# Antibody Fv mutants against a Paenibacillus DUF309 protein

The target was a DUF309 domain-containing protein from Paenibacillus: MRTSYDRLFIRFLKLFNEHRDYYTCHDVMEELWLEEGRKPFYQGLLQVAVGLHHWHHRNTAGAIKLWEAALHKLAPYPDICMGIELGIVRVETALLLEIVSSEEGAQAEPRDITIPIIDVELMQLVSLDDIDLSLD

The starting antibody Fv, numbered sequentially along each chain, was: VH: QVQLVQSGAEVKKPGASVKVSCKASGYNFKSFLVHWVRQAPGQGLEWMGWILPMFGLTNYAQKVQGRVTMTADTSTSTAYMDLRSLRSDDTAVYYCARLRFITGSHVWGQGTTVTVSS VL: DIVMTQTPLSLSVTPGQPASISCKSSQSLLELGLLSFLYWYLQKPGQPPQLLIYEISKRASGVPDRFSGSGSGTDFTLKISRVEAEDVGIYYCMQTTPQGVTFGQGTKVEIK

Here is the predicted structure of the unmutated complex.
């Protein structure tokens, strides 16, 4: 199957939104980041995911550092980028950062966020099984 | 103690701009959202947007998108809301607020009356 | 956009009697927004809003225990077990999502 999107990006979105496997998101997105010439966009999204991994393991200091770095890297990109609502991702990351930057929030149950997908082709690709993504 | 202190009342003509300031004290200003909310005379509360001062990251209500700019100066702990192309229905009290999502610690400025005379 | 609808819009209560205010969301806040929160405010005449309830049912600091919040999905309620003279004002529900903040229309509570 030929697509407009890299298989690693599709897999990242599936891991993030469906499986909540933020640890594996790191490996997948780091590989894509290297392939794409270390563009800040991919490392920024990686850091959103790894920050969630840290918060779910009760490391709020690590999460804060990663989300601050992510917001810095994602700031110059348009609100709709690579088939996703990146503007909403930035807003969600800012909300996460505010939550864990307080004592009450740092002790709250960890939460998840969703990366909204707006492009219909990408929505369809993310809904496929892993074997269907192995074409070409 | 957390305080938000706003600039004084403004009278403007249609088509002009207004810039309201909100000076924060008693907390780490750069790390928390500043919300802007307005209230027309005899009307309910209407959210306009927020800014995260550390990054200048903004989120605007659709109704004011394109006419509003929110900025922050972290060296003076001051947030600004600039509303352009004023209309008579922009007449309202404008509040800044620090709204904490999962805590009971919400702080509002005293409000700034903006009157747009037609 | 999410619409928050309050009922009633006006309430006249004898002191010491209970009051109940409903807030309905046009979309389920728990299903759409993983970072979605529901609040209740009181705005007394000439004052900024003051927080009563956060996270649906948690009282803010200094709020008397006669105030309680409940609800889930699309339906939320603020109850005042015994209305006092100091409770006069306009009550707003408010919700936050990553897309923004929405207030209900307000409920005016008066003492009879």
């Amino acid at each position: 199957m030929r697509t407009s999107y890299d298989r690693l990006f599709i897999r990242f979105l599936k891991l993030f939104n469906e499986h909540r496997d933020y640890y594996t998101c790191h490996d997948v997105m780091e590989e894509l980041w290297l392939e794409e010439g270390r563009k800040p966009f991919y490392q920024g999204l990686l850091q959103v995911a790894v920050g969630l991994h840290h918060w779910h393991h009760r490391n709020t200091a690590g999460a804060i550092k990663l989300w601050e770095a992510a917001l810095h890297k994602l700031a110059p990109y348009p609100d709709i980028c690579m088939g996703i609502e990146l503007g909403i991702v930035r807003v969600e990351t800012a909300l996460l950062l505010e939550i864990v930057s307080s004592e009450e929030g740092a002790q709250a149950e960890p939460r998840d966020i969703t990366i909204p997908i707006i492009d219909v082709e990408l929505m369809q690709l993310v809904s496929l099984d892993d074997i269907d993504l192995s074409l070409d | 103690q957390v305080q938000l202190v706003q600039s004084g009342a403004e009278v403007k003509k249609p088509g002009a701009s207004v810039k309201v300031s909100c000076k924060a004290s008693g907390y780490n200003f750069k790390s928390f959202l500043v919300h802007w909310v307005r209230q027309a005379p005899g009307q309910g509360l209407e959210w306009m947007g927020w800014i995260l001062p550390m990054f200048g990251l903004t989120n605007y209500a659709q109704k004011v998108q394109g006419r509003v700019t929110m900025t922050a100066d972290t060296s003076t702990s001051t947030a600004y809301m600039d509303l352009r192309s004023l209309r008579s229905d922009d007449t309202a009290v404008y509040y800044c607020a620090r709204l904490r999502f999962i805590t009971g610690s919400h702080v509002w400025g005293q409000g700034t009356t903006v009157t747009v005379s037609s | 956009d999410i619409v928050m609808t309050q009922t009633p819009l006006s309430l006249s209560v004898t002191p010491g009697q209970p009051a109940s205010i409903s807030c309905k969301s046009s979309q389920s806040l728990l299903e759409l927004g993983l970072l979605s929160f529901l609040y209740w405010y009181l705005q007394k005449p000439g004052q900024p809003p003051q927080l009563l309830i956060y996270e649906i049912s948690k009282r803010a600091s200094g709020v008397p225990d006669r105030f309680s919040g409940s609800g889930s999905g699309t339906d939320f309620t603020l109850k005042i077990s015994r209305v006092e003279a100091e409770d006069v004002g306009i009550y707003y529900c408010m919700q936050t999502t990553p897309q923004g903040v929405t207030f209900g229309q307000g409920t005016k509570v008066e003492i009879k």

All structures and binding effects described here were computed, not measured.

1. The first mutant carried light L34S, in CDR-L1, where the leucine had rested against the target's Asp112. Applied to the starting design, the swap was predicted to favor binding greatly, and this mutant became the current lead. Light Ser34 packed against target Arg111, formed a backbone hydrogen bond with it, and hydrogen-bonded to the backbone of Asp112, while light Leu35 gave up its contact with Arg111. A small polar residue probably suited this target loop because it could approach closely and pair with the main chain.

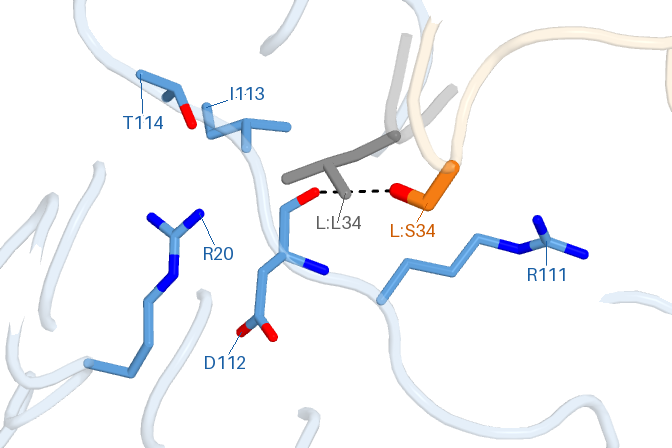
Light L34S near target Arg111, Asp112 and Ile113, with the old side chain in gray, the new one in orange and the target's residues in blue. Dashes in these pictures mark polar contacts in a single prediction; only those that persist from model to model count as bonds in the text.

2. Heavy F55Y added a hydroxyl to a CDR-H2 ring that lay against the target's helical residues Glu68, Leu71 and His72. Its computed effect on binding was unfavorable, and the lead stood. The tyrosine kept Leu71 and His72 but traded Glu68 for Ala75. Elsewhere, heavy Leu33 lost contact with target Glu98, and heavy Asn59 with target Val91. Accommodating the hydroxyl may have shifted the ring and disturbed the wider fit.

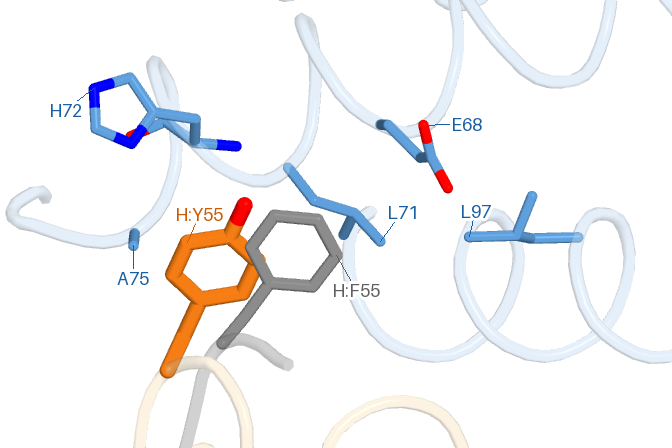
Heavy F55Y beside target Glu68, Leu71, His72 and Ala75.

3. Heavy W50Y/L99D replaced a CDR-H2 tryptophan that leaned on target Val91 and a CDR-H3 leucine that only grazed target Glu98. In the model, this mutant performed worse than the current lead, and neither swap was kept. The Fv adopted a different pose, with heavy Tyr50 against target Pro76. Heavy Asp99 formed a salt bridge with target Arg90 but also lay near the like charge of Asp79. The smaller ring, the new charge or both could have unsettled the original arrangement.

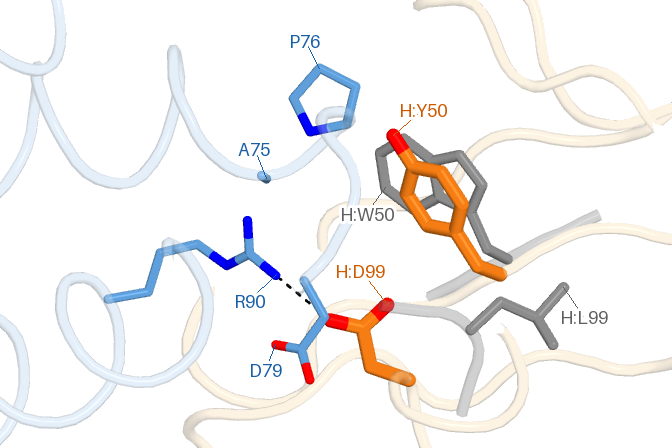
Heavy W50Y/L99D with target Pro76, Asp79 and Arg90, the earlier binder overlaid on the mutant's pose.

4. Heavy F101L exchanged a CDR-H3 phenylalanine, which touched target Leu95, for a branched aliphatic residue. The mutant gained predicted affinity and became the current lead. Heavy Leu101 retained Leu95 and also reached Glu98 and Ile99 on the next turn of the target helix. Packing around Glu98 was redistributed, with heavy Arg100 joining in as heavy Phe32 and Leu33 dropped out. Leucine seemed to fit along this helix more fully than phenylalanine had.

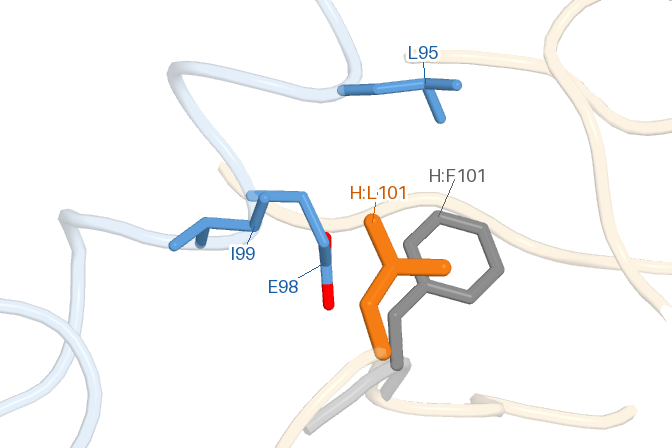
Heavy F101L against target Leu95, Glu98 and Ile99.

5. Heavy F32N put a small amide in CDR-H1, in place of a ring that contacted target Ser101. From what the model indicated, the swap likely had no effect on binding, and it was not carried forward. The asparagine found no stable partner. Nearby, heavy Leu33 exchanged a backbone hydrogen bond to target Glu98 for packing, heavy Leu101 lost its packing there, and heavy Arg100 settled against target Ser102. Either the ring contributed little or these adjustments made up for it.

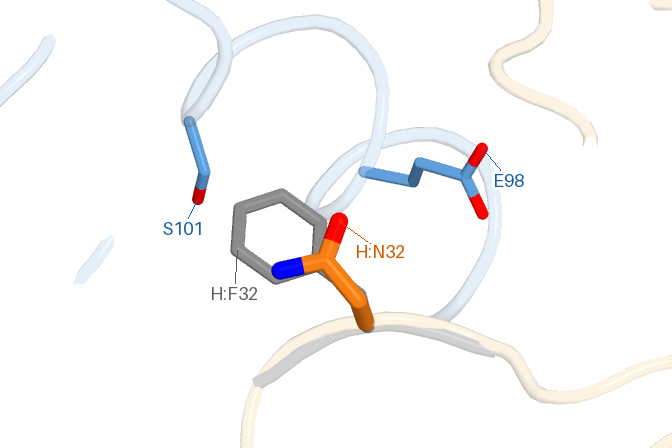
Heavy F32N near target Glu98 and Ser101.

6. Heavy I102T/light Q99R altered both third loops. The CDR-H3 isoleucine had rested on target Ile99, and the CDR-L3 glutamine had just brushed target Ile88. By the model's reckoning, the mutant was a stronger binder than the current lead, which it replaced. Heavy Thr102 stayed on Ile99, while light Arg99 lay against Ile88 and formed a salt bridge with target Glu85. Heavy Arg100 gained a hydrogen bond to the backbone of target Ile99. Heavy Phe32 and Leu33 packed against target Glu98 again, although Leu33 lost its backbone hydrogen bond. The arginine's reach or a better-seated CDR-H3 could have accounted for the gain, but neither swap was tested alone.

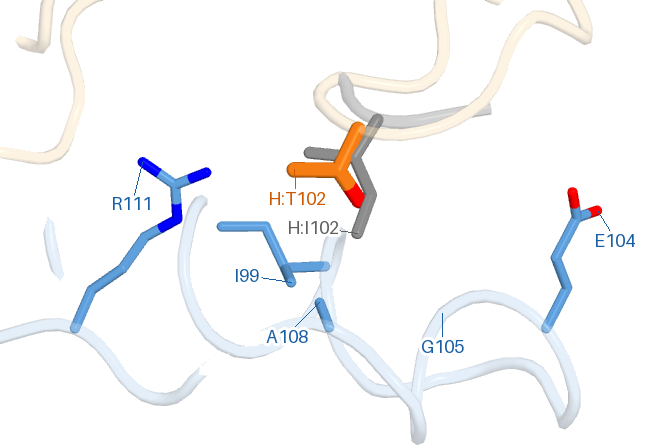
Heavy I102T among target Ile99, Glu104, Gly105 and Ala108.

7. Heavy L33K/T103E introduced charges at a CDR-H1 leucine that touched target Glu98 and a CDR-H3 threonine that touched target Glu104. Applied to the current lead, the pair was predicted to disfavor binding severely and was set aside. The mutant could not be placed reliably on the target, so its contacts offered no explanation. Repulsion between heavy Glu103 and target Glu104 was one possibility, and the cost of partly burying a lysine was another.

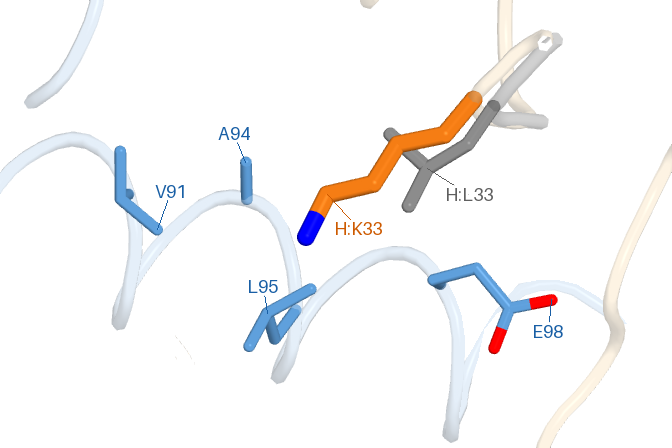
Heavy L33K, overlaid on the earlier design's pose, with target Val91, Ala94, Leu95 and Glu98.

8. Light L35Q placed an amide in CDR-L1, where leucine had nestled among target Glu92, Leu95, Leu96 and Ile113. The computed effect on binding was highly unfavorable, and the leucine stayed. Glutamine still touched Leu95 and Leu96, and it hydrogen-bonded to target Arg111 and the backbone of Asp112, but it lost Glu92 and Ile113. Heavy-chain contacts suffered too, including that of Trp50 with target Leu95. The new hydrogen bonds apparently could not repay the cost of putting a polar group in a largely hydrophobic site.

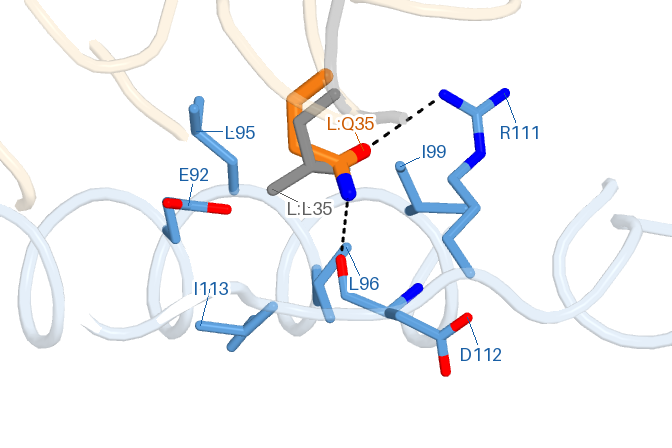
Light L35Q among target Glu92, Leu95, Leu96, Arg111, Asp112 and Ile113.

9. Heavy R100Y replaced a CDR-H3 arginine that packed and formed a salt bridge with target Glu98, and that hydrogen-bonded to Ser102 and the backbones of Glu98 and Ile99. The modelled mutant performed worse than the current lead and was dropped. Tyrosine only skimmed Glu98 and Ser102, and heavy Leu101 lost its backbone hydrogen bond to Glu98. A neutral ring presumably could not stand in for a positive group able to donate hydrogen bonds in several directions near the helix end.

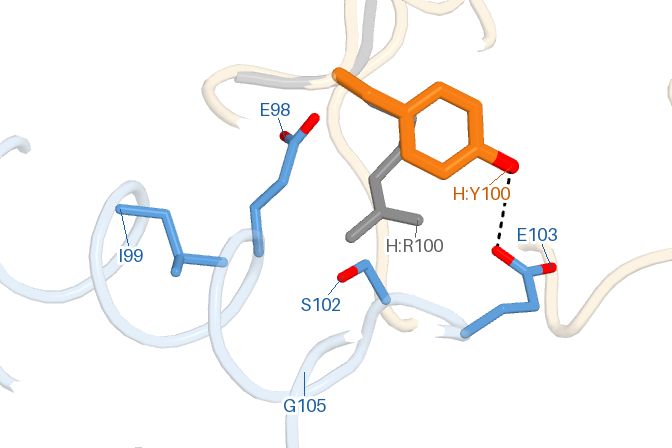
Heavy R100Y beside target Glu98, Ile99 and Ser102.

10. Heavy L52V shortened a CDR-H2 side chain that sat on target Ala94. The mutant lost predicted affinity, leaving the lead unchanged. Valine still reached Ala94, and heavy Leu33 gained contacts, but heavy Phe32, Trp50 and Asn59 parted from target Ser101, Leu95 and Val91, respectively. The shorter, beta-branched residue may have held its contact at the expense of the surrounding fit.

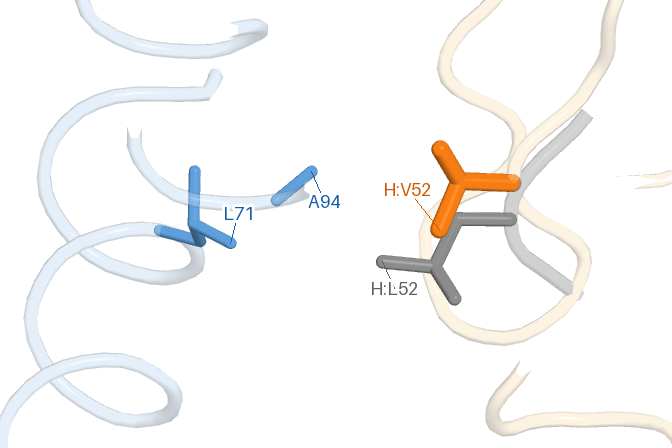
Heavy L52V near target Leu71 and Ala94.

11. Light R99Y put an aromatic ring in place of the CDR-L3 arginine that paired with target Glu85 and lay against Ile88. According to the model, binding was likely unaffected, and the lead kept its arginine. Tyrosine preserved the Ile88 contact without the salt bridge. This suggested that the charge was dispensable when another large side chain covered Ile88.

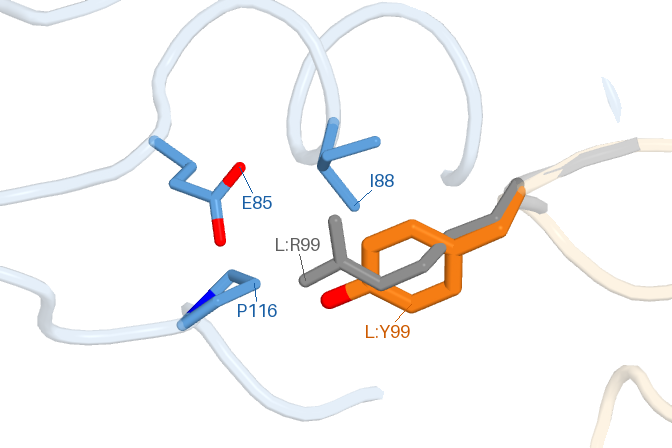
Light R99Y with target Glu85, Ile88 and Pro116.

12. Light L35E brought a carboxylate to the CDR-L1 position surrounded by target Glu92, Leu95, Leu96 and Ile113. The model judged this mutant a far weaker binder than the current lead, and it was discarded. The glutamate made no lasting contact, heavy Trp50 lost target Leu95, and heavy Arg100 lost part of its hold on target Glu98. As with glutamine, polarity probably suited this site poorly, and the like charge of Glu92 may have added repulsion.

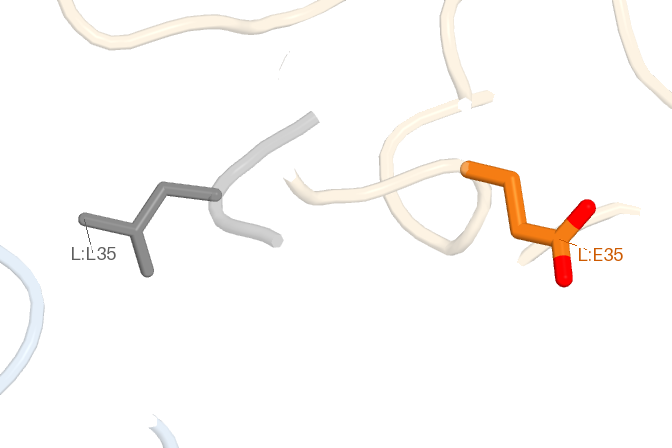
Light L35E, with the earlier binder overlaid on the mutant's pose and no target residues drawn.

13. Heavy F55S/light S34T removed the CDR-H2 ring from target Glu68, Leu71 and His72, and added a methyl group to the CDR-L1 serine bonded to target Arg111 and Asp112. Together the swaps were predicted to be binding-neutral, and neither was adopted. Light Thr34 reproduced the serine's contacts, heavy Ser55 only brushed Leu71, and heavy Trp50 traded target Leu95 for Ala94. Threonine appeared to preserve the chemistry needed at the loop, although offsetting effects could not be excluded from this pair alone.

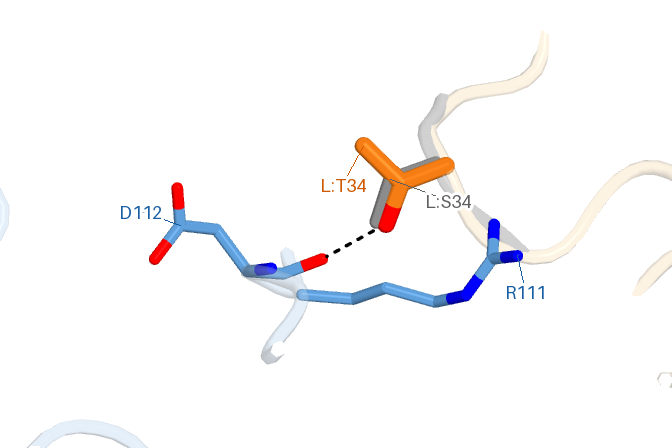
Light S34T beside target Arg111 and Asp112.

14. Heavy L101F returned phenylalanine to CDR-H3, where leucine had contacted target Leu95, Glu98 and Ile99 and made a backbone hydrogen bond to Glu98. The computed effect was strongly unfavorable, so leucine remained. The ring touched only Leu95. Heavy Trp50 lost that same target residue, and heavy Arg100 lost its bond to the backbone of Ile99. In agreement with the fourth mutant, phenylalanine seemed to keep this loop from seating fully on the helix.

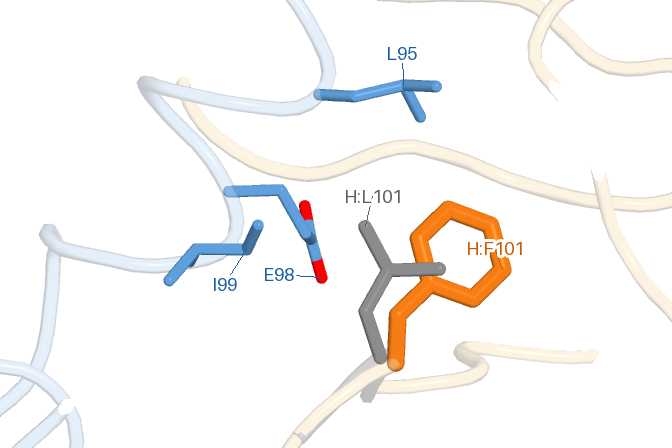
Heavy L101F against target Leu95, Glu98 and Ile99.

15. Heavy F55S, now on its own, replaced the ring that covered target Glu68, Leu71 and His72. In the prediction it performed on par with the current lead, which was retained. Serine made only glancing contact with Leu71, while heavy Trp50 picked up target Ala94. The ring's packing thus looked expendable, so tyrosine's earlier penalty more likely arose from its added bulk than from losing Glu68. The result also implied that light S34T had been roughly neutral.

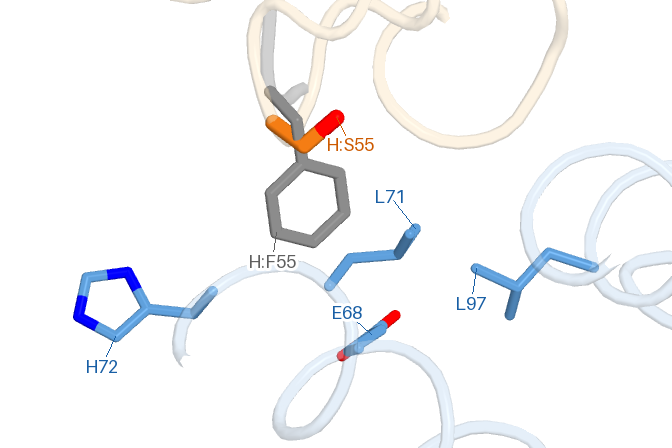
Heavy F55S near target Glu68, Leu71 and His72.

16. Heavy L101Y set a phenol in place of the CDR-H3 leucine spanning target Leu95, Glu98 and Ile99. The mutant kept its predicted affinity and did not displace the lead. Tyrosine lost Ile99, and heavy Phe32 lost Glu98. Unlike phenylalanine at this position, however, tyrosine retained both the packing and the backbone hydrogen bond with Glu98, as well as touching Leu95. Engaging Glu98 therefore seemed to matter more than side-chain size, although the contacts did not reveal why the two rings behaved differently.

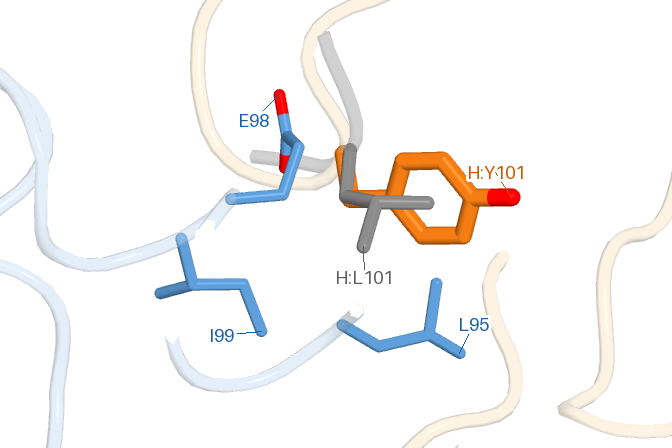
Heavy L101Y against target Leu95, Glu98 and Ile99.

The best design overall was the sixth mutant, which combined heavy F101L/I102T with light L34S/Q99R and was predicted, in a confidently modelled pose, to bind far better than the start: VH: QVQLVQSGAEVKKPGASVKVSCKASGYNFKSFLVHWVRQAPGQGLEWMGWILPMFGLTNYAQKVQGRVTMTADTSTSTAYMDLRSLRSDDTAVYYCARLRLTTGSHVWGQGTTVTVSS VL: DIVMTQTPLSLSVTPGQPASISCKSSQSLLELGSLSFLYWYLQKPGQPPQLLIYEISKRASGVPDRFSGSGSGTDFTLKISRVEAEDVGIYYCMQTTPRGVTFGQGTKVEIK

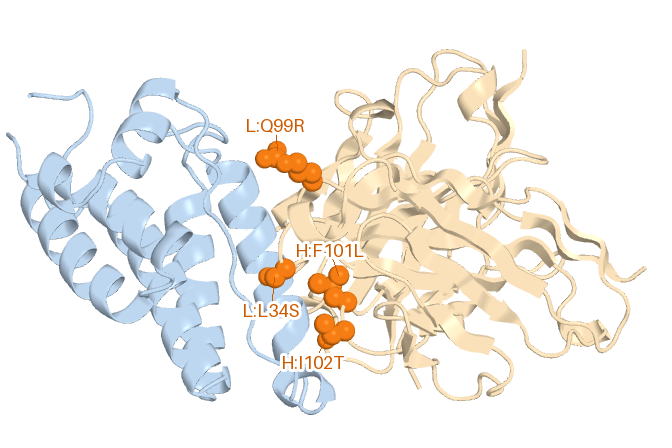
The whole final complex, with the target in pale blue, the binder in pale orange and the side chains that differ from the start as orange spheres.

The predictions favored a binder that combined hydrophobic packing along the target helix around Leu95 with polar contacts at the helix end and the nearby Arg111 loop. In the light chain, this meant leucine at 35, against target Leu95, Leu96 and Ile113, and a small hydroxyl residue at 34, bonded to target Arg111 and Asp112. In the heavy chain, it meant arginine at 100 to pair with target Glu98, leucine or tyrosine at 101 to engage both Leu95 and Glu98, and leucine rather than valine at 52, over target Ala94. Heavy Thr102 and light Arg99 were favored as a pair, though tyrosine served about as well at light 99. Heavy 32 tolerated asparagine, and heavy 55 tolerated serine.

The predictions weighed most heavily against a polar or acidic residue at light 35, phenylalanine at heavy 101, and the charged pair heavy L33K/T103E. They also disfavored tyrosine at heavy 55 or 100, and the combination heavy W50Y/L99D.